The target is a DNA-binding protein from Mycobacteriales.

Target sequence: MSVSTELEQLLRDRFEISPDDFVNALRYLPASRPWAASLTEAEARLLDDADFAEDRDAFIAAGTEIAGHTAHLAVTAFTADEVASGLNISASRVRQKRLAGELWAIPDGQTWLFPILQFETGDNGGPTCQVRGLDQVLNALPGDLHPVAVAGFLRTPQPDLVHGRPMTPIEWLRTGGDVDQAVAAASAVDWYAT

Starting minibinder: MKEKIDELVDKQYEKFSKNPNVDKEELKEIFDKAKKQLYQLAEKLSDDDDDDDDDNILRLIKAKFKQYLFYMIKPLIYLQ

Computed backbone of the complex, before any changes:
């Protein structure tokens, strides 16, 4: 199996993306470094130079996973126009909600993409509404949180969101769970805060 | 500074260890490695910079720990 064919298969199997999707994501994805949000450039370089020699392969593997999952979020996301049309709101209103932290968006060059996870979708695959209460949950997350971490939080069963079993925030909200409890789980991400 | 690092790391370990999807022994090993790296960083910052106070050093330690959480811990919990 050629390296090119193996790369294509791995990207499809692990991240559900094509090589073109991966290249496009790498070309346009922001370099988001939540740990560096309040650091000077010199301080950020100091931390980058800290000794992680024994963990180098693990960091490379983690960075590759993060890049692939970020690409998947981007390639499956909706445009602002699709969100405006699907939610029956103006494009200006979509922008207002994004700036308020009520709609989750990731930058794509000069525009914004809105990951599908946050929406209920219709038969045509387009968004119909945002998941109930998710605007409040998203607003409670740190503004500098990496998109993969946002997705990870929303997809991971939370110990404090229990109805028969631990539920993900998305499951909790979709099944009528108390929004304030999901907001509290989002606020308890002090490992994302300073 | 070691006590402050221990408090920081142990608090986060407690939170992550409540997740039923996490192997606690593997998690503990990774958090112990994080402590050792943070101790090394704290010593380096104290030795190399006369003007740093403990609050500034702790701020940088928290940033480094946040980086470690992002690369080493979150994949165990959020990525399959």
């Amino acid at each position: 199996m050629s390296v090119s064919t193996e790369l294509e298969q791995l990207l499809r199997d692990r991240f559900e993306i094509s090589p073109d999707d991966f290249v496009n994501a790498l070309r346009y994805l922001p370099a988001s470094r939540p740990w560096a949000a309040s650091l000077t450039e010199a301080e950020a370089r100091l931390l980058d130079d800290a000794d992680f020699a024994e963990d180098r392969d693990a960091f490379i593997a983690a960075g590759t996973e993060i890049a692939g999952h970020t690409a998947h979020l981007a390639v499956t996301a909706f445009t602002a126009d699709e969100v405006a049309s699907g939610l029956n709101i103006s494009a200006s209103r979509v922008r207002q909600k994004r700036l308020a932290g009520e709609l989750w968006a990731i930058p794509d060059g000069q525009t914004w993409l809105f990951p599908i996870l946050q929406f209920e979708t219709g038969d045509n695959g387009g968004p119909t509404c945002q998941v109930r209460g998710l605007d409040q949950v998203l607003n409670a997350l740190p503004g500098d949180l990496h998109p993969v971490a946002v997705a990870g939080f929303l997809r991971t069963p939370q110990p404090d969101l229990v109805h028969g079993r631990p539920m993900t925030p998305i499951e909790w909200l979709r099944t009528g769970g108390d929004v304030d409890q999901a907001v509290a789980a989002a606020s308890a991400v002090d490992w994302y805060a300073t | 500074m070691k006590e402050k690092i221990d408090e920081l790391v142990d608090k986060q370990y407690e939170k992550f260890s409540k997740n039923p999807n996490v192997d606690k022994e593997e998690l503990k090993e990774i958090f112990d490695k994080a402590k050792k790296q943070l101790y090394q960083l704290a010593e380096k910052l104290s030795d190399d910079d006369d003007d740093d106070d403990d609050d500034n050093i702790l701020r940088l330690i928290k940033a480094k720990f946040k980086q470690y959480l992002f690369y080493m811990i979150k994949p165990l919990i959020y990525l399959q």

All structures and binding outcomes here are computed predictions, not measurements.

## K64E

The binder mutation K64E is predicted to impair binding. In the parent sequence, Lys64 on helix 3 rests against the target's Leu47 and hydrogen-bonds to its backbone. Glutamate cannot donate that bond, which may explain the drop, but the variant's placement is too uncertain to read new contacts from. Lys64 stays.

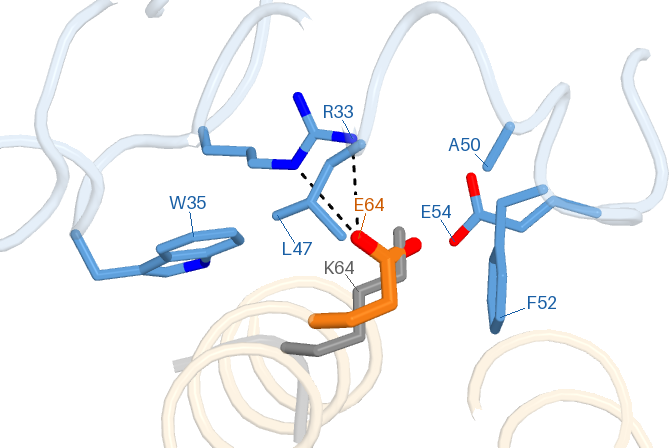
K64E near target Leu47, Ala50 and Phe52, with the old side chain in gray, the new one in orange and target residues in blue. These views use one predicted model apiece and draw its polar contacts as dashes; the text follows the consensus of the predictions, so the two can differ.

## I73V

With I73V, predicted binding stays about where it was. Neither side chain at this helix 3 position keeps steady contact with the target. Elsewhere, the binder's Lys74 meets target Trp191 while its Phe16 lets go of it. The parent sequence is kept.

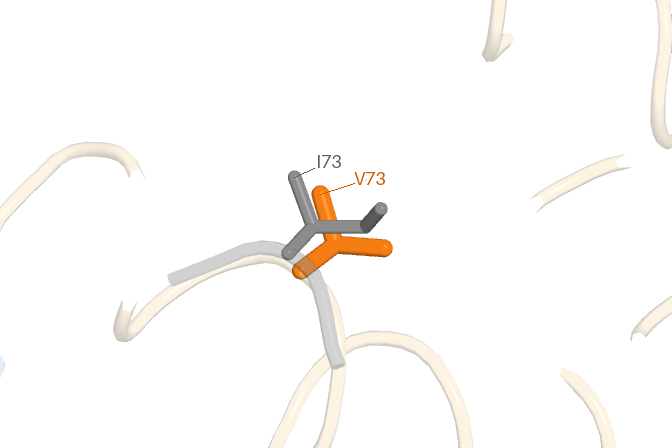
I73V, with no target residue close enough to draw.

## N19Y, Y71F and L79F

The verdict on N19Y, Y71F and L79F is a large improvement in predicted binding. Binder Asn19, in a loop, only grazes the target, whereas Tyr19 lies against target Thr156 and Pro159. On helix 3, Phe71 keeps the tyrosine's target neighbors (Trp35, Phe59, Ala62 and Ile66) and adds Gly63. Near the binder's tail, Leu79 reaches only target His69, while Phe79 also meets Glu65, Ile66 and Val148.

The new rings at 19 and 79 plausibly bury more surface, though no single mutation can take the credit. All three enter the parent sequence.

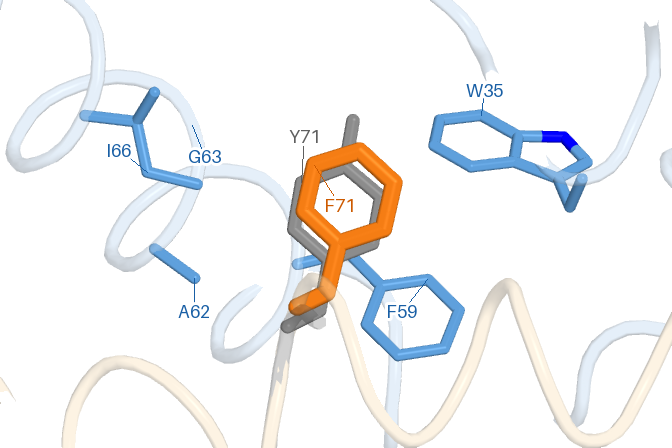
Y71F among target Trp35, Phe59, Ala62, Gly63 and Ile66.

## P20Y

The P20Y variant is predicted to perform worse than the parent sequence. Pro20, in the binder's loop, nestles against target Pro157 and Pro166. Tyrosine contacts target Thr156 and Trp191 instead, and the binder's Tyr19 loses Thr156. Proline's compact, rigid ring may hold the loop in a shape that suits its neighbor, and it stays.

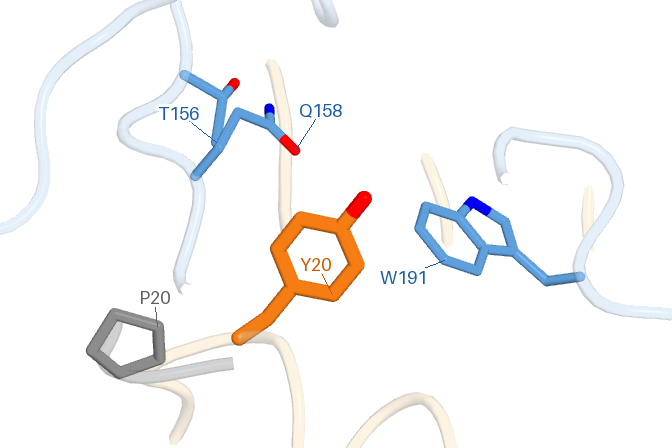
P20Y near target Thr156, Gln158 and Trp191, with the old binder laid onto the new pose.

## F71Y and M72W

Together, F71Y and M72W make for an essentially unchanged binder in the predictions. Tyr71 touches the same target residues as Phe71. Next door on helix 3, Trp72 keeps methionine's contacts with target Ala58 and Phe59 and adds Asp55. Either ring seems to suit position 71, and extra bulk at 72 brings no evident benefit. Neither mutation is kept.

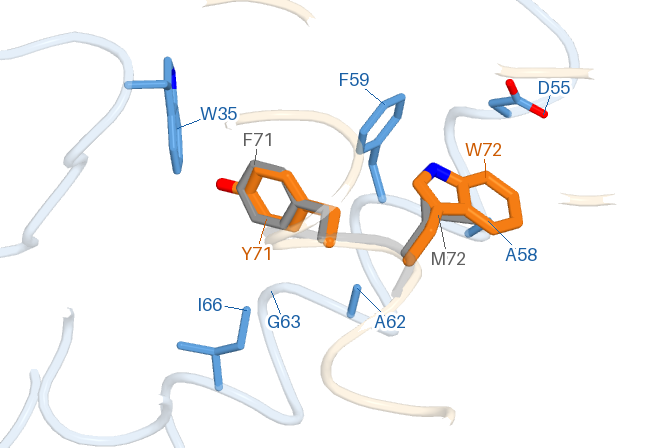
F71Y and M72W beside target Trp35, Asp55, Ala58, Phe59 and Ile66.

## L8T

L8T does little to move predicted binding. Leu8 on the binder's helix 1 only brushes target Thr194, and threonine makes no lasting contact, so there seems to be little to lose. Leu8 remains.

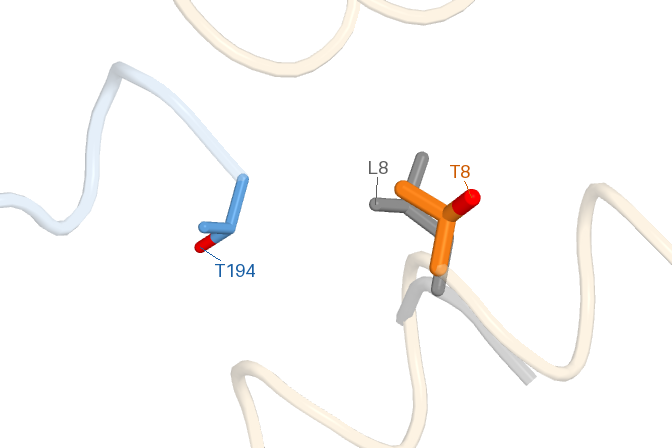
L8T near target Thr194.

## K33L, K36R and Q40E

When it comes to K33L, K36R and Q40E on helix 2, predicted binding holds roughly steady. Leu33 gives up lysine's salt bridge to target Asp55, while Arg36 forms one with target Glu54. Binder positions 36 and 40 touch target Phe52 both before and after. One salt bridge may simply compensate for the other, and the parent sequence stands.

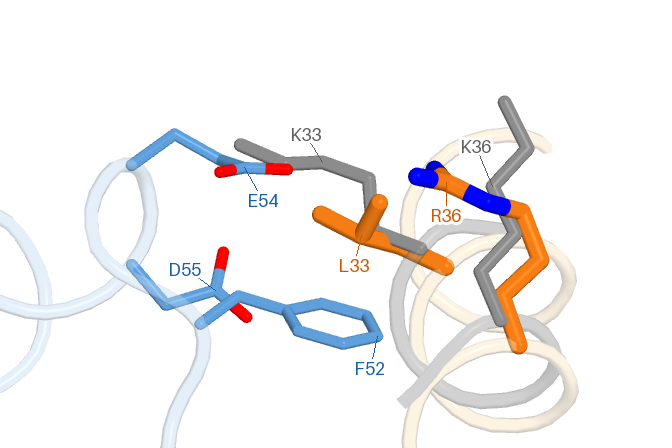
K33L and K36R beside target Phe52, Glu54 and Asp55.

## F16L, L45V and M72N

For F16L, L45V and M72N, the verdict is about the same predicted binding. Leu16 on helix 1 loses phenylalanine's contact with target Trp191, and Asn72 loses methionine's with target Ala58 and Phe59. Position 45 on helix 2 skims target Leu46 either way.

Binder Tyr19 gains a hydrogen bond to target Gln158, which might offset the losses, or those contacts may matter little. None of the mutations is carried forward.

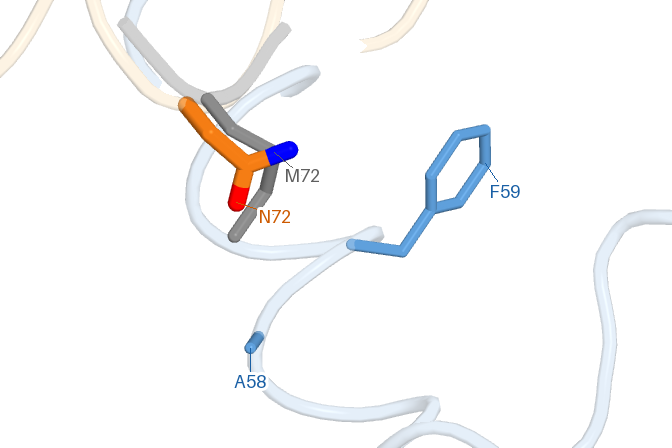
M72N beside target Ala58 and Phe59.

## Y68H

The Y68H variant performs on par with the parent sequence in the predictions. Tyr68 on helix 3 leans on target Phe59, while the smaller histidine only just reaches Phe59 and Asp55. A large ring appears dispensable here, but with no gain, the parent sequence is unchanged.

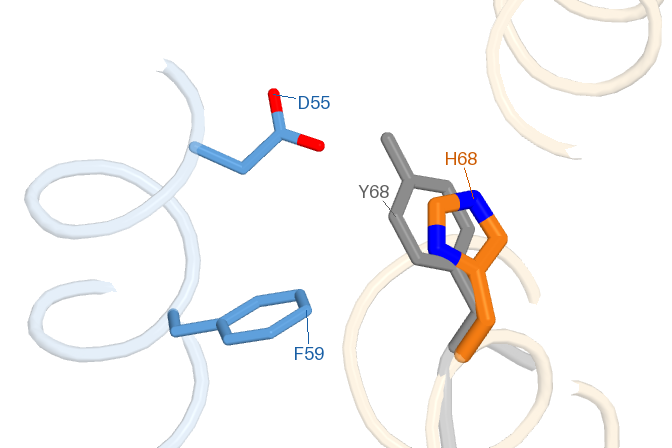
Y68H near target Asp55 and Phe59.

## Q12H and F79H

Q12H and F79H make for a binder of similar predicted strength. On helix 1, His12 trades glutamine's contact with target Thr194 for a hydrogen bond to Asp190. The more polar His79 loses phenylalanine's hold on target Glu65, Ile66, His69 and Val148, while binder Tyr19 gains a hydrogen bond to target Gln158. Gains and losses may cancel, so Phe79 cannot be called essential. Neither mutation is adopted.

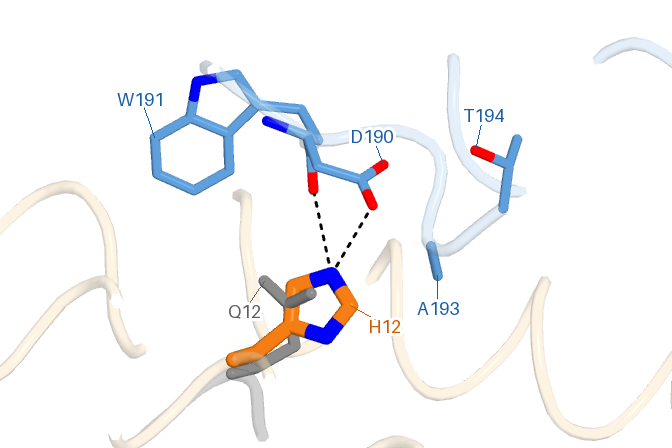
Q12H near target Asp190, Trp191, Ala193 and Thr194.

## Q37S

Q37S improves predicted binding. Both glutamine and serine at this helix 2 position touch target Phe52, so the local contacts don't explain the gain. Farther away, binder Pro20 picks up target Pro159, and binder Lys66 meets target Trp191 and hydrogen-bonds to its backbone. Perhaps the smaller side chain lets the binder settle differently. Ser37 joins the parent sequence.

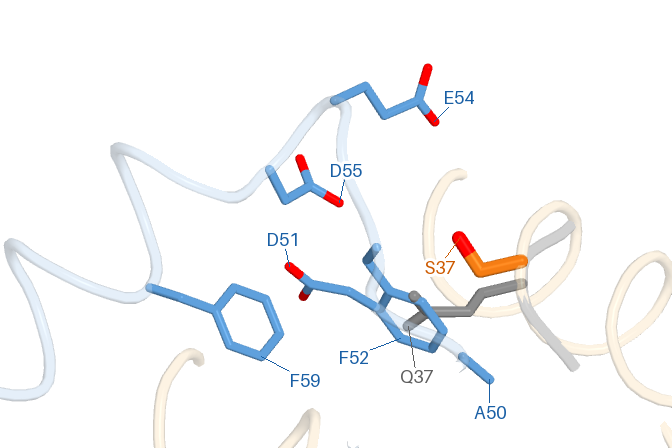
Q37S near target Asp51, Phe52, Glu54 and Asp55.

## K64E, Y68H and M72I

With K64E, Y68H and M72I, predicted binding gets much worse. In the parent sequence, Lys64 hydrogen-bonds to the backbone of target Leu47 and Ala50. Glu64 loses both bonds and puts a negative charge near target Asp51. His68 gives up tyrosine's contacts with target Phe52 and Phe59 and its hydrogen bond to Asp55, while Ile72 keeps Phe59 but not Ala58.

K64E is the likeliest cause, since it also hurt alone, whereas Y68H and other changes at 72 were tolerated earlier. The variant is dropped.

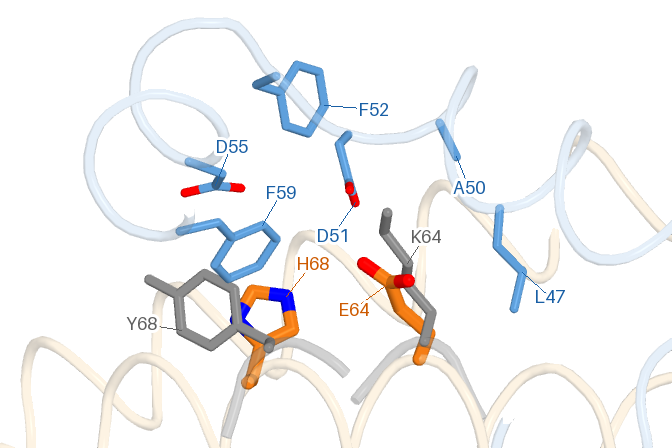
K64E and Y68H near target Leu47, Ala50, Asp51, Phe52, Asp55 and Phe59.

## K62L, Q67Y and F70L

The verdict on K62L, Q67Y and F70L, all on helix 3, is sharply reduced predicted binding. Leu62 sits more firmly against target Tyr192 than lysine does. Tyr67 keeps target Trp35 and adds Phe59, but loses glutamine's hydrogen bond to Asp48. Phe70 spans target Pro34, Trp35, Ile66, His146 and Thr194, of which Leu70 retains only Pro34.

Leucine may be too small to fill that site, although the lost hydrogen bond could matter too. All three mutations are left behind.

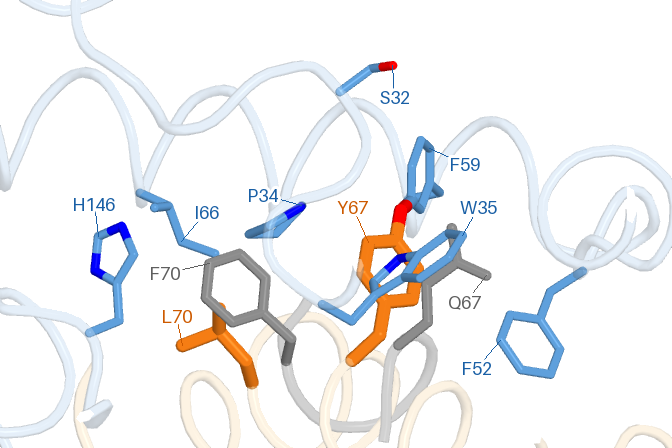
F70L and Q67Y near target Pro34, Trp35, Phe59, Ile66 and His146.

## Y68H and K74M

The variant with Y68H and K74M is predicted to outperform the parent sequence. His68 keeps target Phe59 but loses Phe52 and the hydrogen bond to Asp55. On the same helix, Lys74 touches target Ile66 and hydrogen-bonds to the backbone of Thr194. Met74 gives up that bond and settles among target Ile66, Ala149 and Trp191.

An uncharged, flexible side chain should suit this greasy patch. Since Y68H was neutral on an earlier parent, K74M probably drives the gain, though it is not tested alone. Both are carried forward.

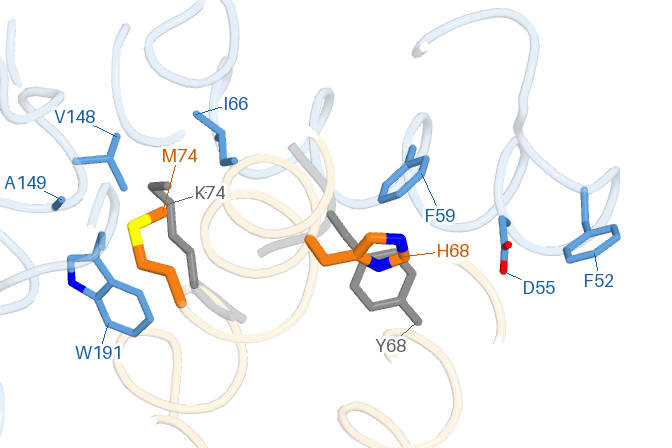
K74M and Y68H near target Phe59, Ile66, Ala149 and Trp191.

## D55E

D55E makes for much the same binder in the predictions. At binder position 55, on helix 3, neither acidic side chain engages the target steadily. Binder Lys66 loses its hydrogen bond to the backbone of target Tyr192 at no apparent cost. The mutation is not kept.

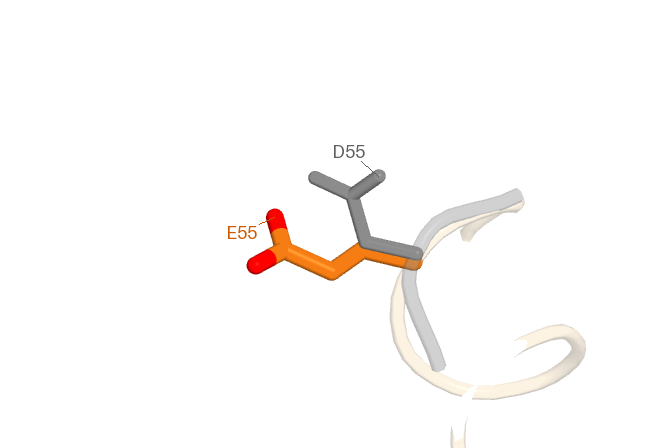
D55E, with no target residue within drawing range.

## F70Y, M74G and Y78F

The combination of F70Y, M74G and Y78F on helix 3 weakens predicted binding. Tyr70 hydrogen-bonds to the backbone of target His146 and finds Pro34, Ala149 and Trp191, but leaves Trp35, Ile66 and Tyr192. Gly74 has no side chain to fill methionine's place. Phe78 keeps most of tyrosine's contacts but loses target Ala149 and the hydrogen bond to Trp191.

Binder Ile73 and Ile77 also lose target Trp191. Poorer packing there, or glycine's tendency to loosen helices, could explain the decline, but the effects cannot be separated. The parent sequence stands.

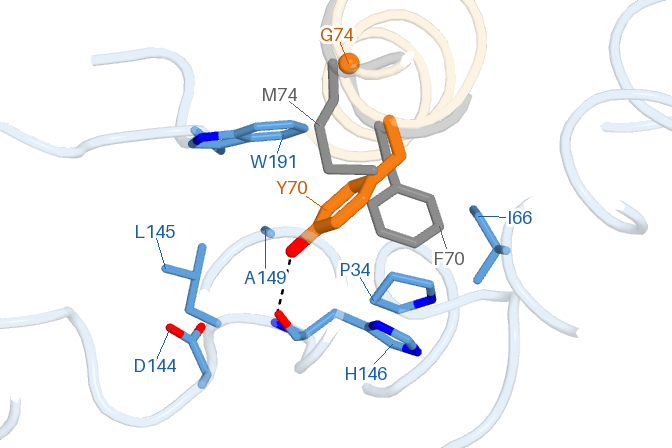
F70Y and M74G near target Pro34, Ile66, His146, Ala149 and Trp191.

## The final design

The best design carries N19Y, Q37S, Y68H, Y71F, K74M and L79F. It is predicted to bind far better than the starting design, with a confidently modelled interface.

Final sequence: MKEKIDELVDKQYEKFSKYPNVDKEELKEIFDKAKKSLYQLAEKLSDDDDDDDDDNILRLIKAKFKQHLFFMIMPLIYFQ

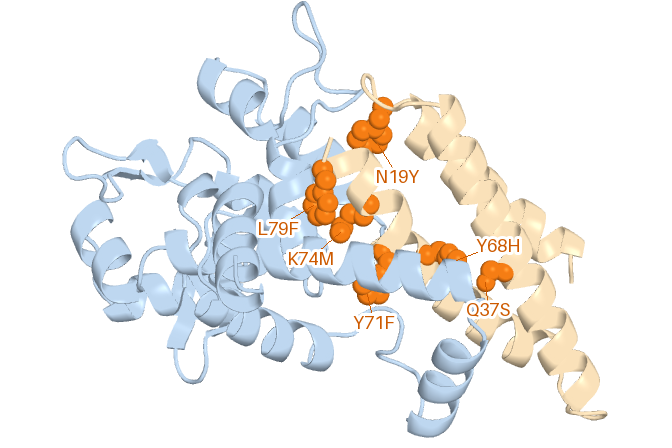
The final complex, with the target in pale blue, the binder in pale orange and side chains that differ from the start as orange spheres.

## What this target wants

The predictions favor a binder whose helix 3 covers the target's hydrophobic surface. That means aromatic rings at binder positions 70 and 71 against target Trp35 and Ile66, methionine at 74 among target Ile66, Ala149 and Trp191, and tyrosine at 78 hydrogen-bonding to Trp191. Phenylalanine at 79 extends the coverage but may be replaceable. Most of this evidence comes from grouped mutations.

Around that core, they favor lysine at 64, facing the target's Leu47 backbone and Asp51, a small serine at 37, and the binder's Tyr19 and Pro20 against the target loop from Thr156 to Pro166. Binder positions 8, 55, 68 and 72 appear forgiving. The clearest things to avoid are glutamate at 64 and tyrosine in place of Pro20, and shrinking the side chains at 70 or 74 also looks risky.